Target, a lysozyme from Lysobacter: MLLLAAGLIRPWEGVRYTPYVDPVGVLTVCYGSTKNVDPNRKYTKAECQARLDADMREADAAVRRCVAREMPDGVRAALISLTFNVGPKPVCVGSPGKFARAGDWPNTCKSLELYKYAGGRVYRGLVLRRADERRVCEQGLR

Starting design, a 68-residue minibinder: DKDKELAKKLLELVLKKAKEEGKEFKTFEELYIAYLDEIKKVLSELDADSIWRVTEYMEEFAKEELNQ

Co-folded model of the target and the binder:
């Protein structure tokens, strides 16, 4: 299950081994990691993987807290990936969480497409990422 | 410029594969989603800024190619 989520997250997040400051002033490294970042060093592949694993577990914890029921592995992986990318609101108070709490997996997977906007416009990278997540989500229903 | 050239190569790759498989697509979304695995493979080696620039260029080139 976490391997499925990693396969969704890693290709779309990209990786940077040298810390940088993001557009809102947050010191960042690896796959978007912001915790305990040392701006004066380069990080290894192993360190970036460990940070990704930790951030995925945090996203998974939010999914499990907000959808406190069993779900197909593909659905759970897709919700972890969405939560990793856009935070816990869609799963905790949005349509994906609402459908998942009701056990409505088809509509859970379809609702991923709602999260393709940033700053009021549609971004092509988000459209493709949501489509990738939906494929994995629906694959879990077979 | 590097990201722009990559976007061109990705569009050419997916168009070539579509032709070889005898498939036609009305929108670039349908085209890119059909070959998402090939696209992901290339994108997975880039940083976040490059991924966003490449996907934006891919949309631009597809619009020109499909007259959208």
């Amino acid at each position: 299950m976490l391997l499925l989520a990693a396969g969704l997250i890693r290709p779309w997040e990209g990786v940077r081994y040298t810390p940088y400051v993001d557009p809102v002033g947050v010191l960042t490294v690896c796959y978007g990691s912001t915790k305990n970042v040392d701006p004066n060093r380069k990080y290894t592949k192993a360190e970036c993987q460990a940070r990704l694993d930790a951030d995925m577990r945090e996203a998974d914890a939010a999914v499990r807290r907000c959808v406190a029921r069993e779900m197909p592995d593909g659905v759970r992986a897709a919700l972890i990936s969405l939560t990793f990318n856009v935070g816990p609101k869609p799963v905790c108070v949005g349509s994906p969480g609402k459908f998942a709490r009701a056990g409505d997996w088809p509509n859970t997977c379809k609702s991923l497409e709602l999260y393709k906007y940033a700053g009021g416009r549609v971004y092509r990278g988000l459209v493709l990422r949501r489509a990738d997540e939906r494929r994995v989500c629906e694959q879990g229903l077979r | 410029d590097k990201d722009k050239e990559l976007a061109k190569k990705l569009l050419e790759l997916v168009l070539k594969k579509a032709k070889e498989e005898g498939k036609e697509f009305k929108t670039f979304e349908e085209l890119y989603i059909a070959y998402l695995d090939e696209i992901k493979k290339v994108l997975s080696e880039l940083d976040a800024d490059s991924i966003w620039r490449v996907t934006e260029y891919m949309e631009e080139f597809a619009k020109e190619e499909l007259n959208q």

The site was largely helical, with target Pro11 and Trp12 on one side and an arginine-rich stretch from Arg121 to Arg135 on the other. The binder met it with its second and third helices. Binder Leu36, Leu43 and Ile51 lay against target Trp12, while binder Glu29, Asp37, Asp47, Glu56 and Glu59 paired with target arginines. All the structures here were computed, and every verdict on binding came from a prediction about the interface, with nothing measured. Each variant was built on the best design so far, called the parent.

The first variant, L36M with W52I, scored far below the parent. Binder Leu36 had nestled among target Trp12, Leu128, Asp132 and Arg135, and binder Trp52 had rested on target Tyr123 and Leu126. The variant could not be placed reliably, so there were no new contacts to read and neither edit could be singled out.

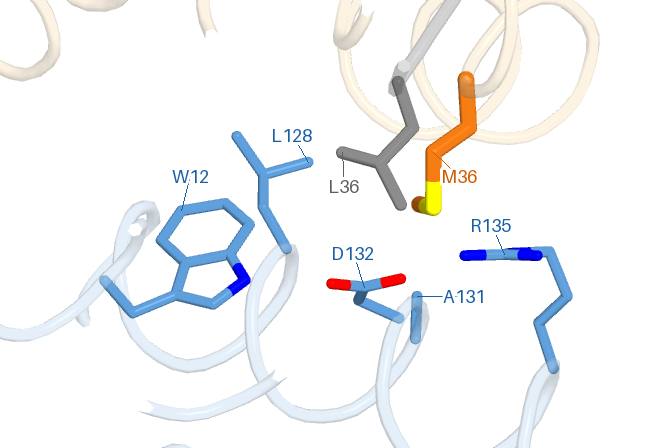
L36M among target Trp12, Leu128, Ala131, Asp132 and Arg135, with the old side chain gray, the new one orange and the target's residues blue. The close-ups each come from a single predicted structure, whose polar contacts are dashed; the text follows the consensus of the predictions, so the two can differ.

E29I with L36I was predicted to bind much worse, again without a trustworthy placement. Binder Glu29 had formed a salt bridge with target Arg124, which isoleucine cannot do. At position 36, isoleucine kept leucine's size but branched closer to the backbone, which may have spoiled the fit beside target Trp12.

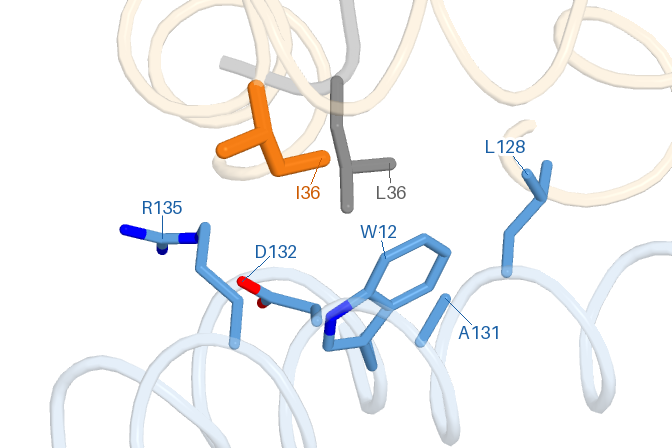
L36I beside target Trp12, Leu128, Ala131, Asp132 and Arg135.

With A48F alone, the modelled interface deteriorated. Binder Ala48, at the start of the third helix, had only grazed target Glu13 and Gly14. The much larger phenylalanine left the binder's position uncertain, and the contacts did not show why.

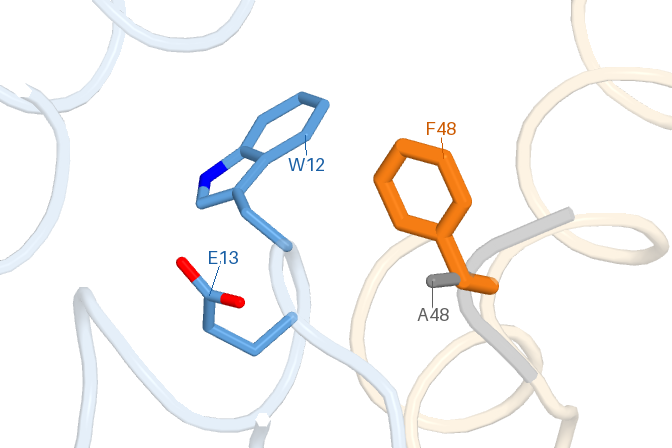
A48F near target Trp12 and Glu13.

E59K was predicted to impair binding severely. Binder Glu59 had lain against target Arg124 and formed a salt bridge with it. Lysine would put a positive charge next to that arginine, a plausible reason why no dependable complex emerged.

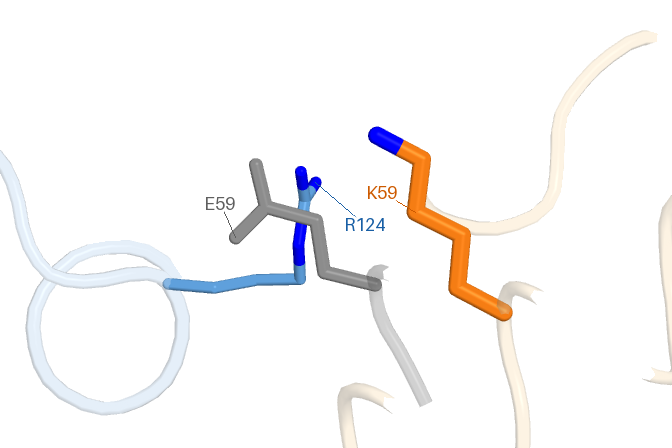
E59K next to target Arg124.

The pair L36K and L43P also scored far below the parent. Both binder leucines had packed against target Trp12, and the variant had no reliable binding mode. Lysine brought a charge into a partly hydrophobic patch near target Arg135, while proline tends to break helices, so either could have been responsible.

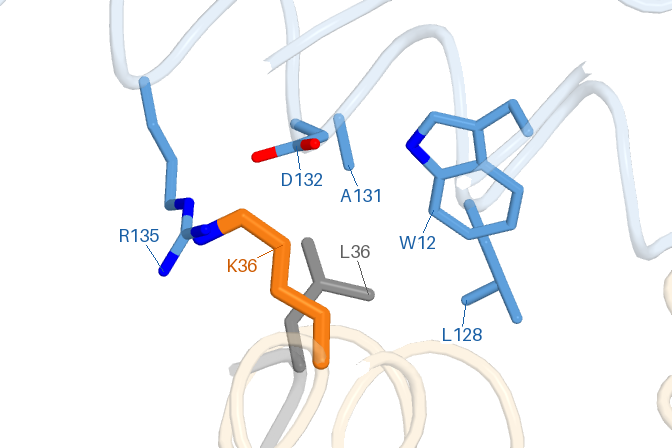
L36K, overlaid on the parent's pose, with target Trp12, Leu128, Ala131, Asp132 and Arg135.

A48F together with E59D was expected to give a stronger binder, and this variant became the parent. Binder Phe48 now packed against target Glu13, and their backbones shared a hydrogen bond. Asp59 kept both the packing and the salt bridge with target Arg124 on a shorter side chain. Elsewhere, binder Glu56 gained contact with target Tyr123, and binder Phe28 left target Arg124.

Since A48F had scored lower by itself, the shorter acid may have let the third helix settle in a way that accommodated the ring. E59D was never tried alone, however, so the gain belonged to the pair.

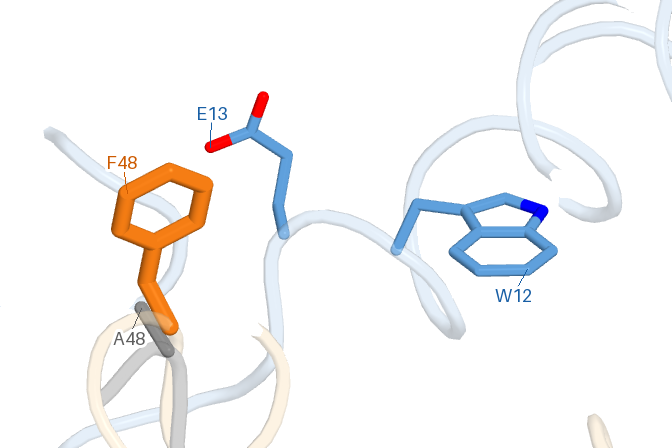
A48F with target Trp12 and Glu13.

For E29D with D37W, the modelled interface deteriorated sharply, and the binder's placement became unreliable. Binder Glu29 had bridged to target Arg124 and touched Val127, while binder Asp37 had bridged to target Arg135. The first edit preserved a negative charge, whereas the second replaced one with a bulky neutral ring.

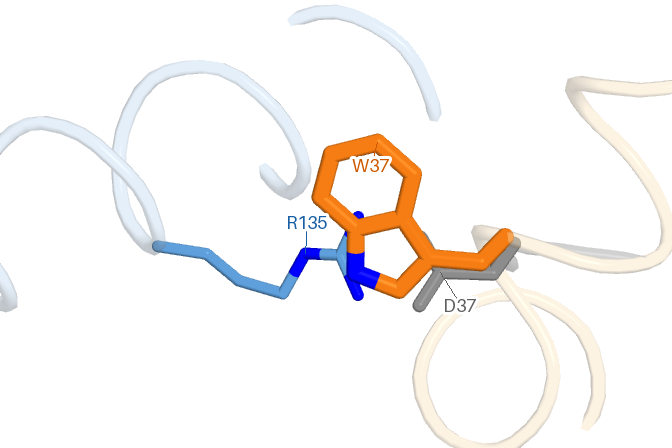
D37W, overlaid on the parent's pose, beside target Arg135.

E29D on its own scored about level with the parent and was not kept. Binder Asp29 held the salt bridge to target Arg124 but no longer reached Val127, suggesting that charge mattered more than length here. This also pointed to D37W as the likely source of the previous drop.

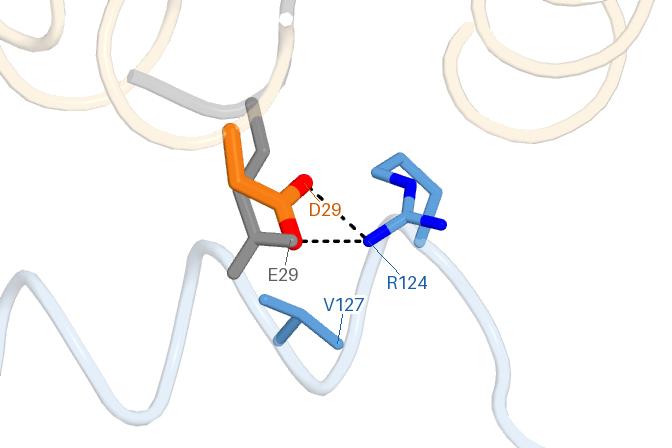
E29D with target Arg124 and Val127.

L46Y with D59S was predicted to bind worse. Binder Leu46, in the loop between the contacting helices, had only brushed target Gly14 and Val15, and tyrosine made no lasting contact. Ser59 still touched target Arg124, but a hydrogen bond replaced the salt bridge.

The whole binder also shifted. Its Leu36 lost target Trp12 and Leu128, which were picked up by binder Tyr32 and Glu29 respectively. Glu29 left target Val127, and binder Phe28 returned to target Arg124. The missing charge and the displaced leucine could both have contributed to the decline.

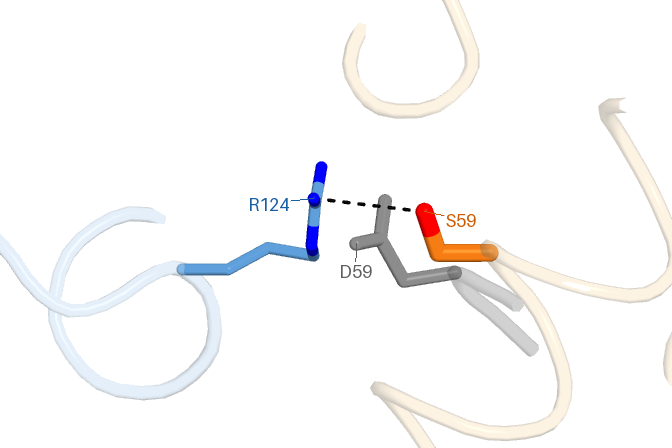
D59S at target Arg124, with the parent overlaid on the variant's pose.

L36M, this time alone, was expected to make a much weaker binder. In the parent, binder Leu36 touched target Trp12, Leu128, Ala131, Asp132 and Arg135, but with methionine no convincing complex was found. Hydrophobicity was evidently not enough, and the spot seemed to need leucine's compact, forked shape. This edit might also have sufficed to sink the first variant.

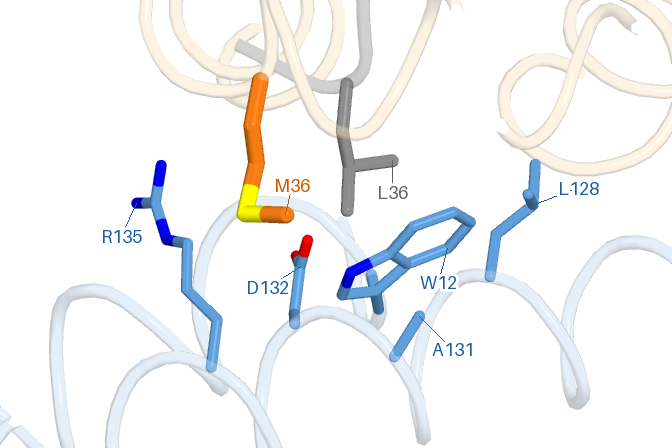
L36M surrounded by target Trp12, Leu128, Ala131, Asp132 and Arg135.

F48Y left predicted binding essentially unchanged, so phenylalanine stayed. Binder Tyr48 still packed against target Glu13, although the backbone hydrogen bond was gone. The added hydroxyl was tolerated without any apparent benefit.

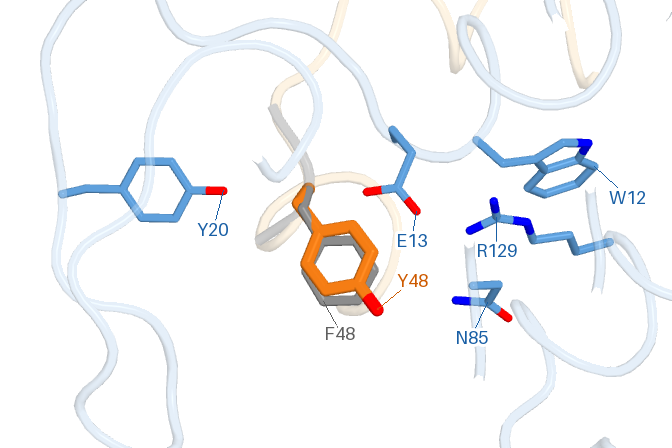
F48Y among target Trp12, Glu13, Tyr20, Asn85 and Arg129.

K40E scored far below the parent and gave no credible placement. Binder Lys40 had laid its chain against target Pro11 and Trp12 and formed a salt bridge with Asp132, despite the like charge of target Arg135 nearby. Glutamate might have suited that arginine, but it would have faced Asp132 with another negative charge. The pairing with the aspartate appeared to matter more.

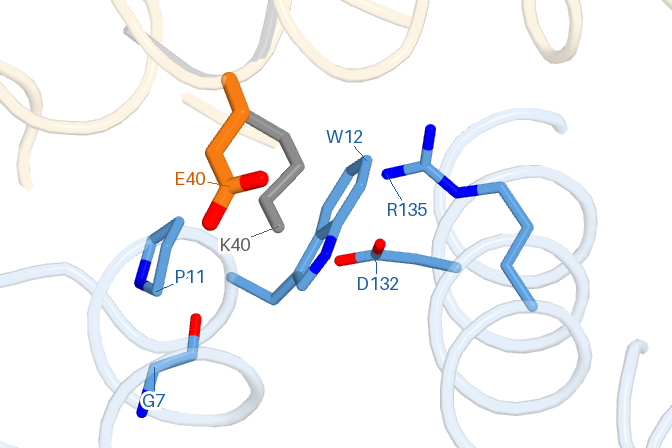
K40E, overlaid on the parent's pose, with target Gly7, Pro11, Trp12, Asp132 and Arg135.

Combining D37S with L46F was predicted to impair binding greatly, and the binding mode was again uncertain. Serine could not keep binder Asp37's salt bridge to target Arg135, while binder Leu46 had only skimmed target Gly14 and Val15. Both a large and a small neutral replacement for Asp37 had now accompanied steep drops. That suggested the charge was needed, although neither was tested alone.

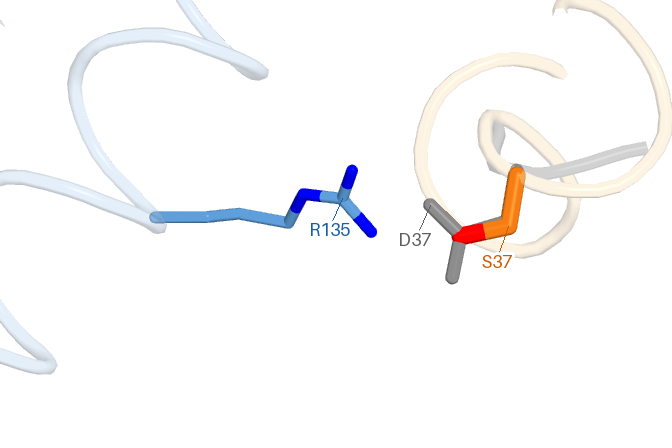
D37S, overlaid on the parent's pose, beside target Arg135.

L43K with D59L was expected to be a far weaker binder and could not be positioned with confidence. The edits put a charge where binder Leu43 had touched target Trp12 and removed the acid that binder Asp59 had offered target Arg124. Their effects could not be separated, but every variant without an acid at position 59 had scored below its parent.

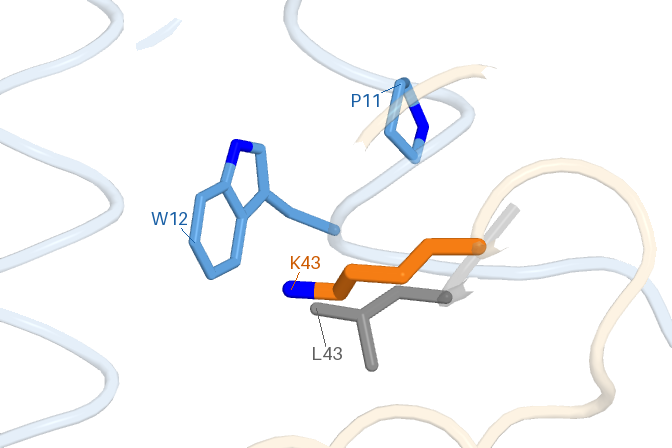
L43K near target Pro11 and Trp12.

With Y32L and E45K, the modelled interface improved, and both edits were carried forward. Binder Tyr32 had made only glancing contact with target Arg124 and Leu128, whereas Leu32 packed against both. A smaller aliphatic side chain probably fitted better between the target's leucine and the nonpolar part of its arginine. Binder position 45 had no steady contact as either glutamate or lysine, and binder Phe48 stopped packing on target Glu13. The contacts made Y32L the likelier contributor, though it was not isolated.

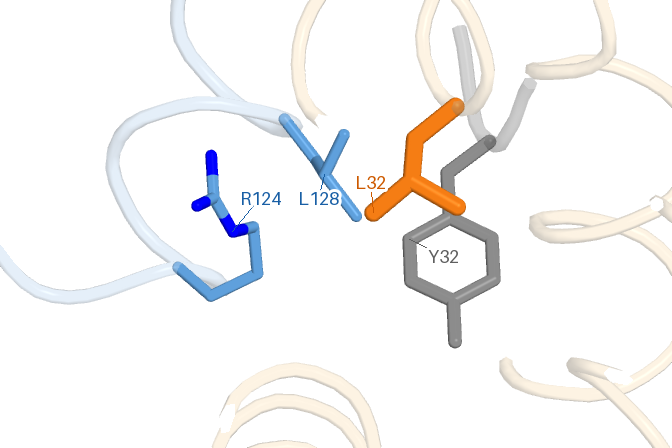
Y32L against target Arg124 and Leu128.

E29I with L46F scored below this new parent. Binder Ile29 packed against target Arg124, Val127 and Leu128 but gave up the salt bridge, and Phe46 found no stable contact where leucine had grazed target Gly14. Binder Phe48 gained contact with that glycine. Meanwhile, binder Ser44 left target Pro11, and binder Glu56 lost both target Tyr123 and a hydrogen bond to the Arg124 backbone. The extra hydrophobic contact apparently did not cover these losses.

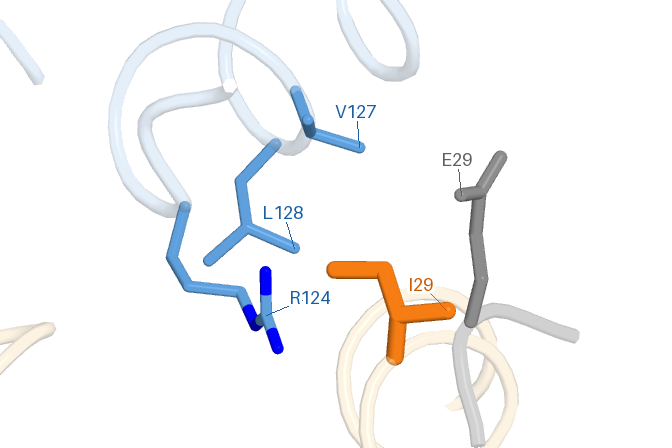
E29I with target Arg124, Val127 and Leu128.

The single edit W52L was predicted to improve binding, and it gave the next parent. Binder Trp52 had packed against target Tyr123 and Leu126, while the smaller Leu52 sat on target Gly125. Binder Phe48, one helical turn away, now packed against target Trp12, Gly125 and Leu126, although binder Leu43 lost its contact with Trp12. Removing the bulky indole probably let the phenylalanine settle further into the site, so the benefit may have come largely through a neighbor.

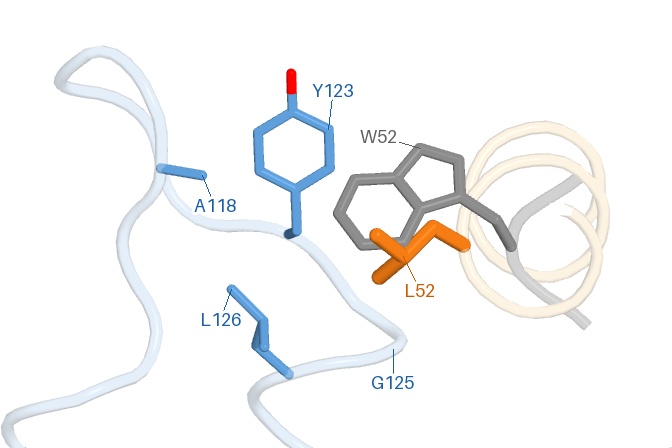
W52L near target Ala118, Tyr123, Gly125 and Leu126.

E29R with D47E was predicted to bind far worse. Binder Arg29 still touched target Val127 and found a salt bridge with target Glu113, but it lost the one with Arg124 and came close to the positive target Lys116. In the binder's loop, Glu47 kept aspartate's salt bridge to target Arg16 and added packing against it. Binder Phe48 lost target Gly125. The charge reversal looked the more likely cause, given how conservative the other edit was.

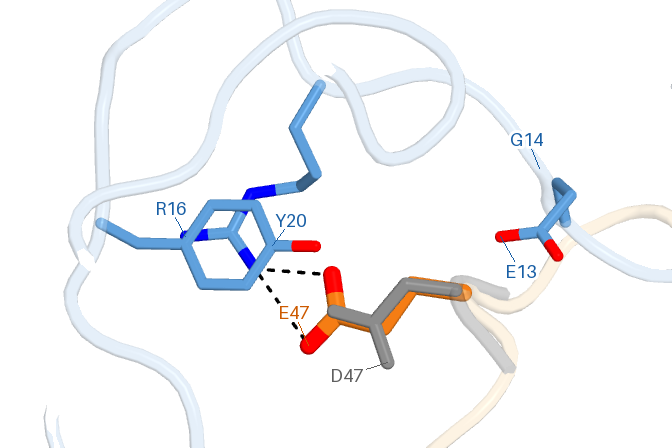
D47E with target Glu13, Gly14, Arg16 and Tyr20.

D49Y with I51W scored well below the parent, a large drop. Binder Asp49 had touched target Pro23, and tyrosine extended that contact to Tyr20 and Asp22. Binder Trp51 kept isoleucine's packing on target Trp12, hydrogen-bonded to its backbone and reached Gly125. Binder Leu43 also regained target Trp12, and binder Asp47 packed on target Arg16. However, binder Phe48 lost target Trp12, Gly125 and Arg129. The new rings may have crowded it out, and their added contacts did not compensate.

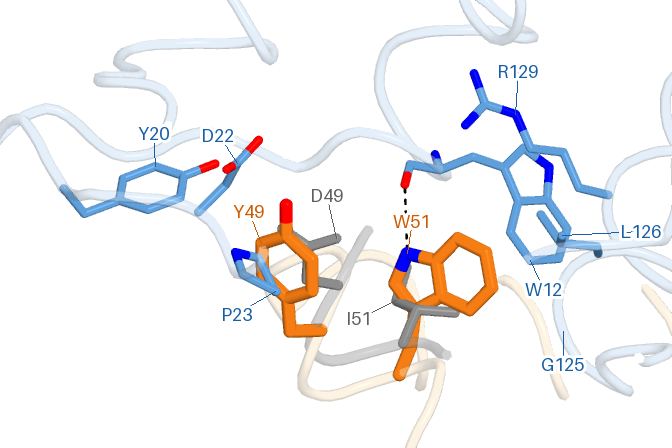
I51W and D49Y among target Trp12, Tyr20, Asp22, Pro23, Gly125, Leu126 and Arg129.

The best design overall was therefore the W52L variant, which carried Y32L, E45K, A48F, W52L and E59D. It scored far above the starting design, and its interface was predicted with confidence.

Final design: DKDKELAKKLLELVLKKAKEEGKEFKTFEELLIAYLDEIKKVLSKLDFDSILRVTEYMDEFAKEELNQ

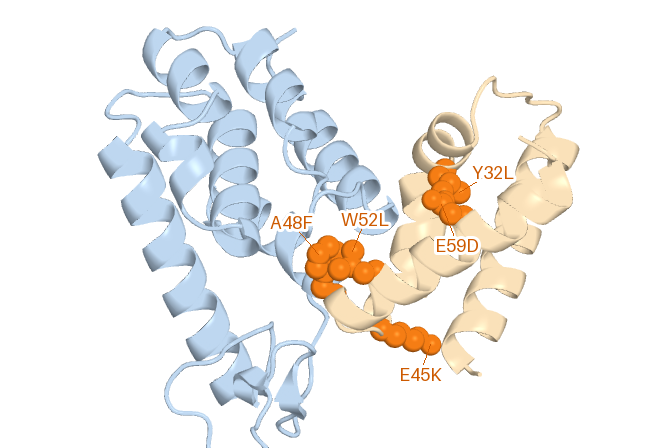
The whole final complex, with the target pale blue, the binder pale orange and the side chains that differ from the start as orange spheres.

For this target, the predictions favored a closely fitted hydrophobic center around its Trp12, Gly125, Leu126 and Leu128. On the binder, that meant leucine at 36, where even methionine was costly, and leucine at 32, though that arrived with a second edit. An aromatic ring at 48 was favored in the company of Asp59, and the design scored higher still with leucine in place of tryptophan at 52.

Around that center, the predictions favored complementary charges: binder acids at 29 and 59 for target Arg124, binder Asp37 for target Arg135, and binder Lys40 for target Asp132. Binder Asp47 and Glu56 also paired with target Arg16 and Arg121, though their importance was not tested separately. The changes to avoid were reversing or removing the charges at 29, 37, 40 and 59, reshaping Leu36, and adding large rings together at 49 and 51. Aromatics at binder position 46 found nothing to hold, and extra contacts were no guide to better predicted binding when they came at the expense of existing ones.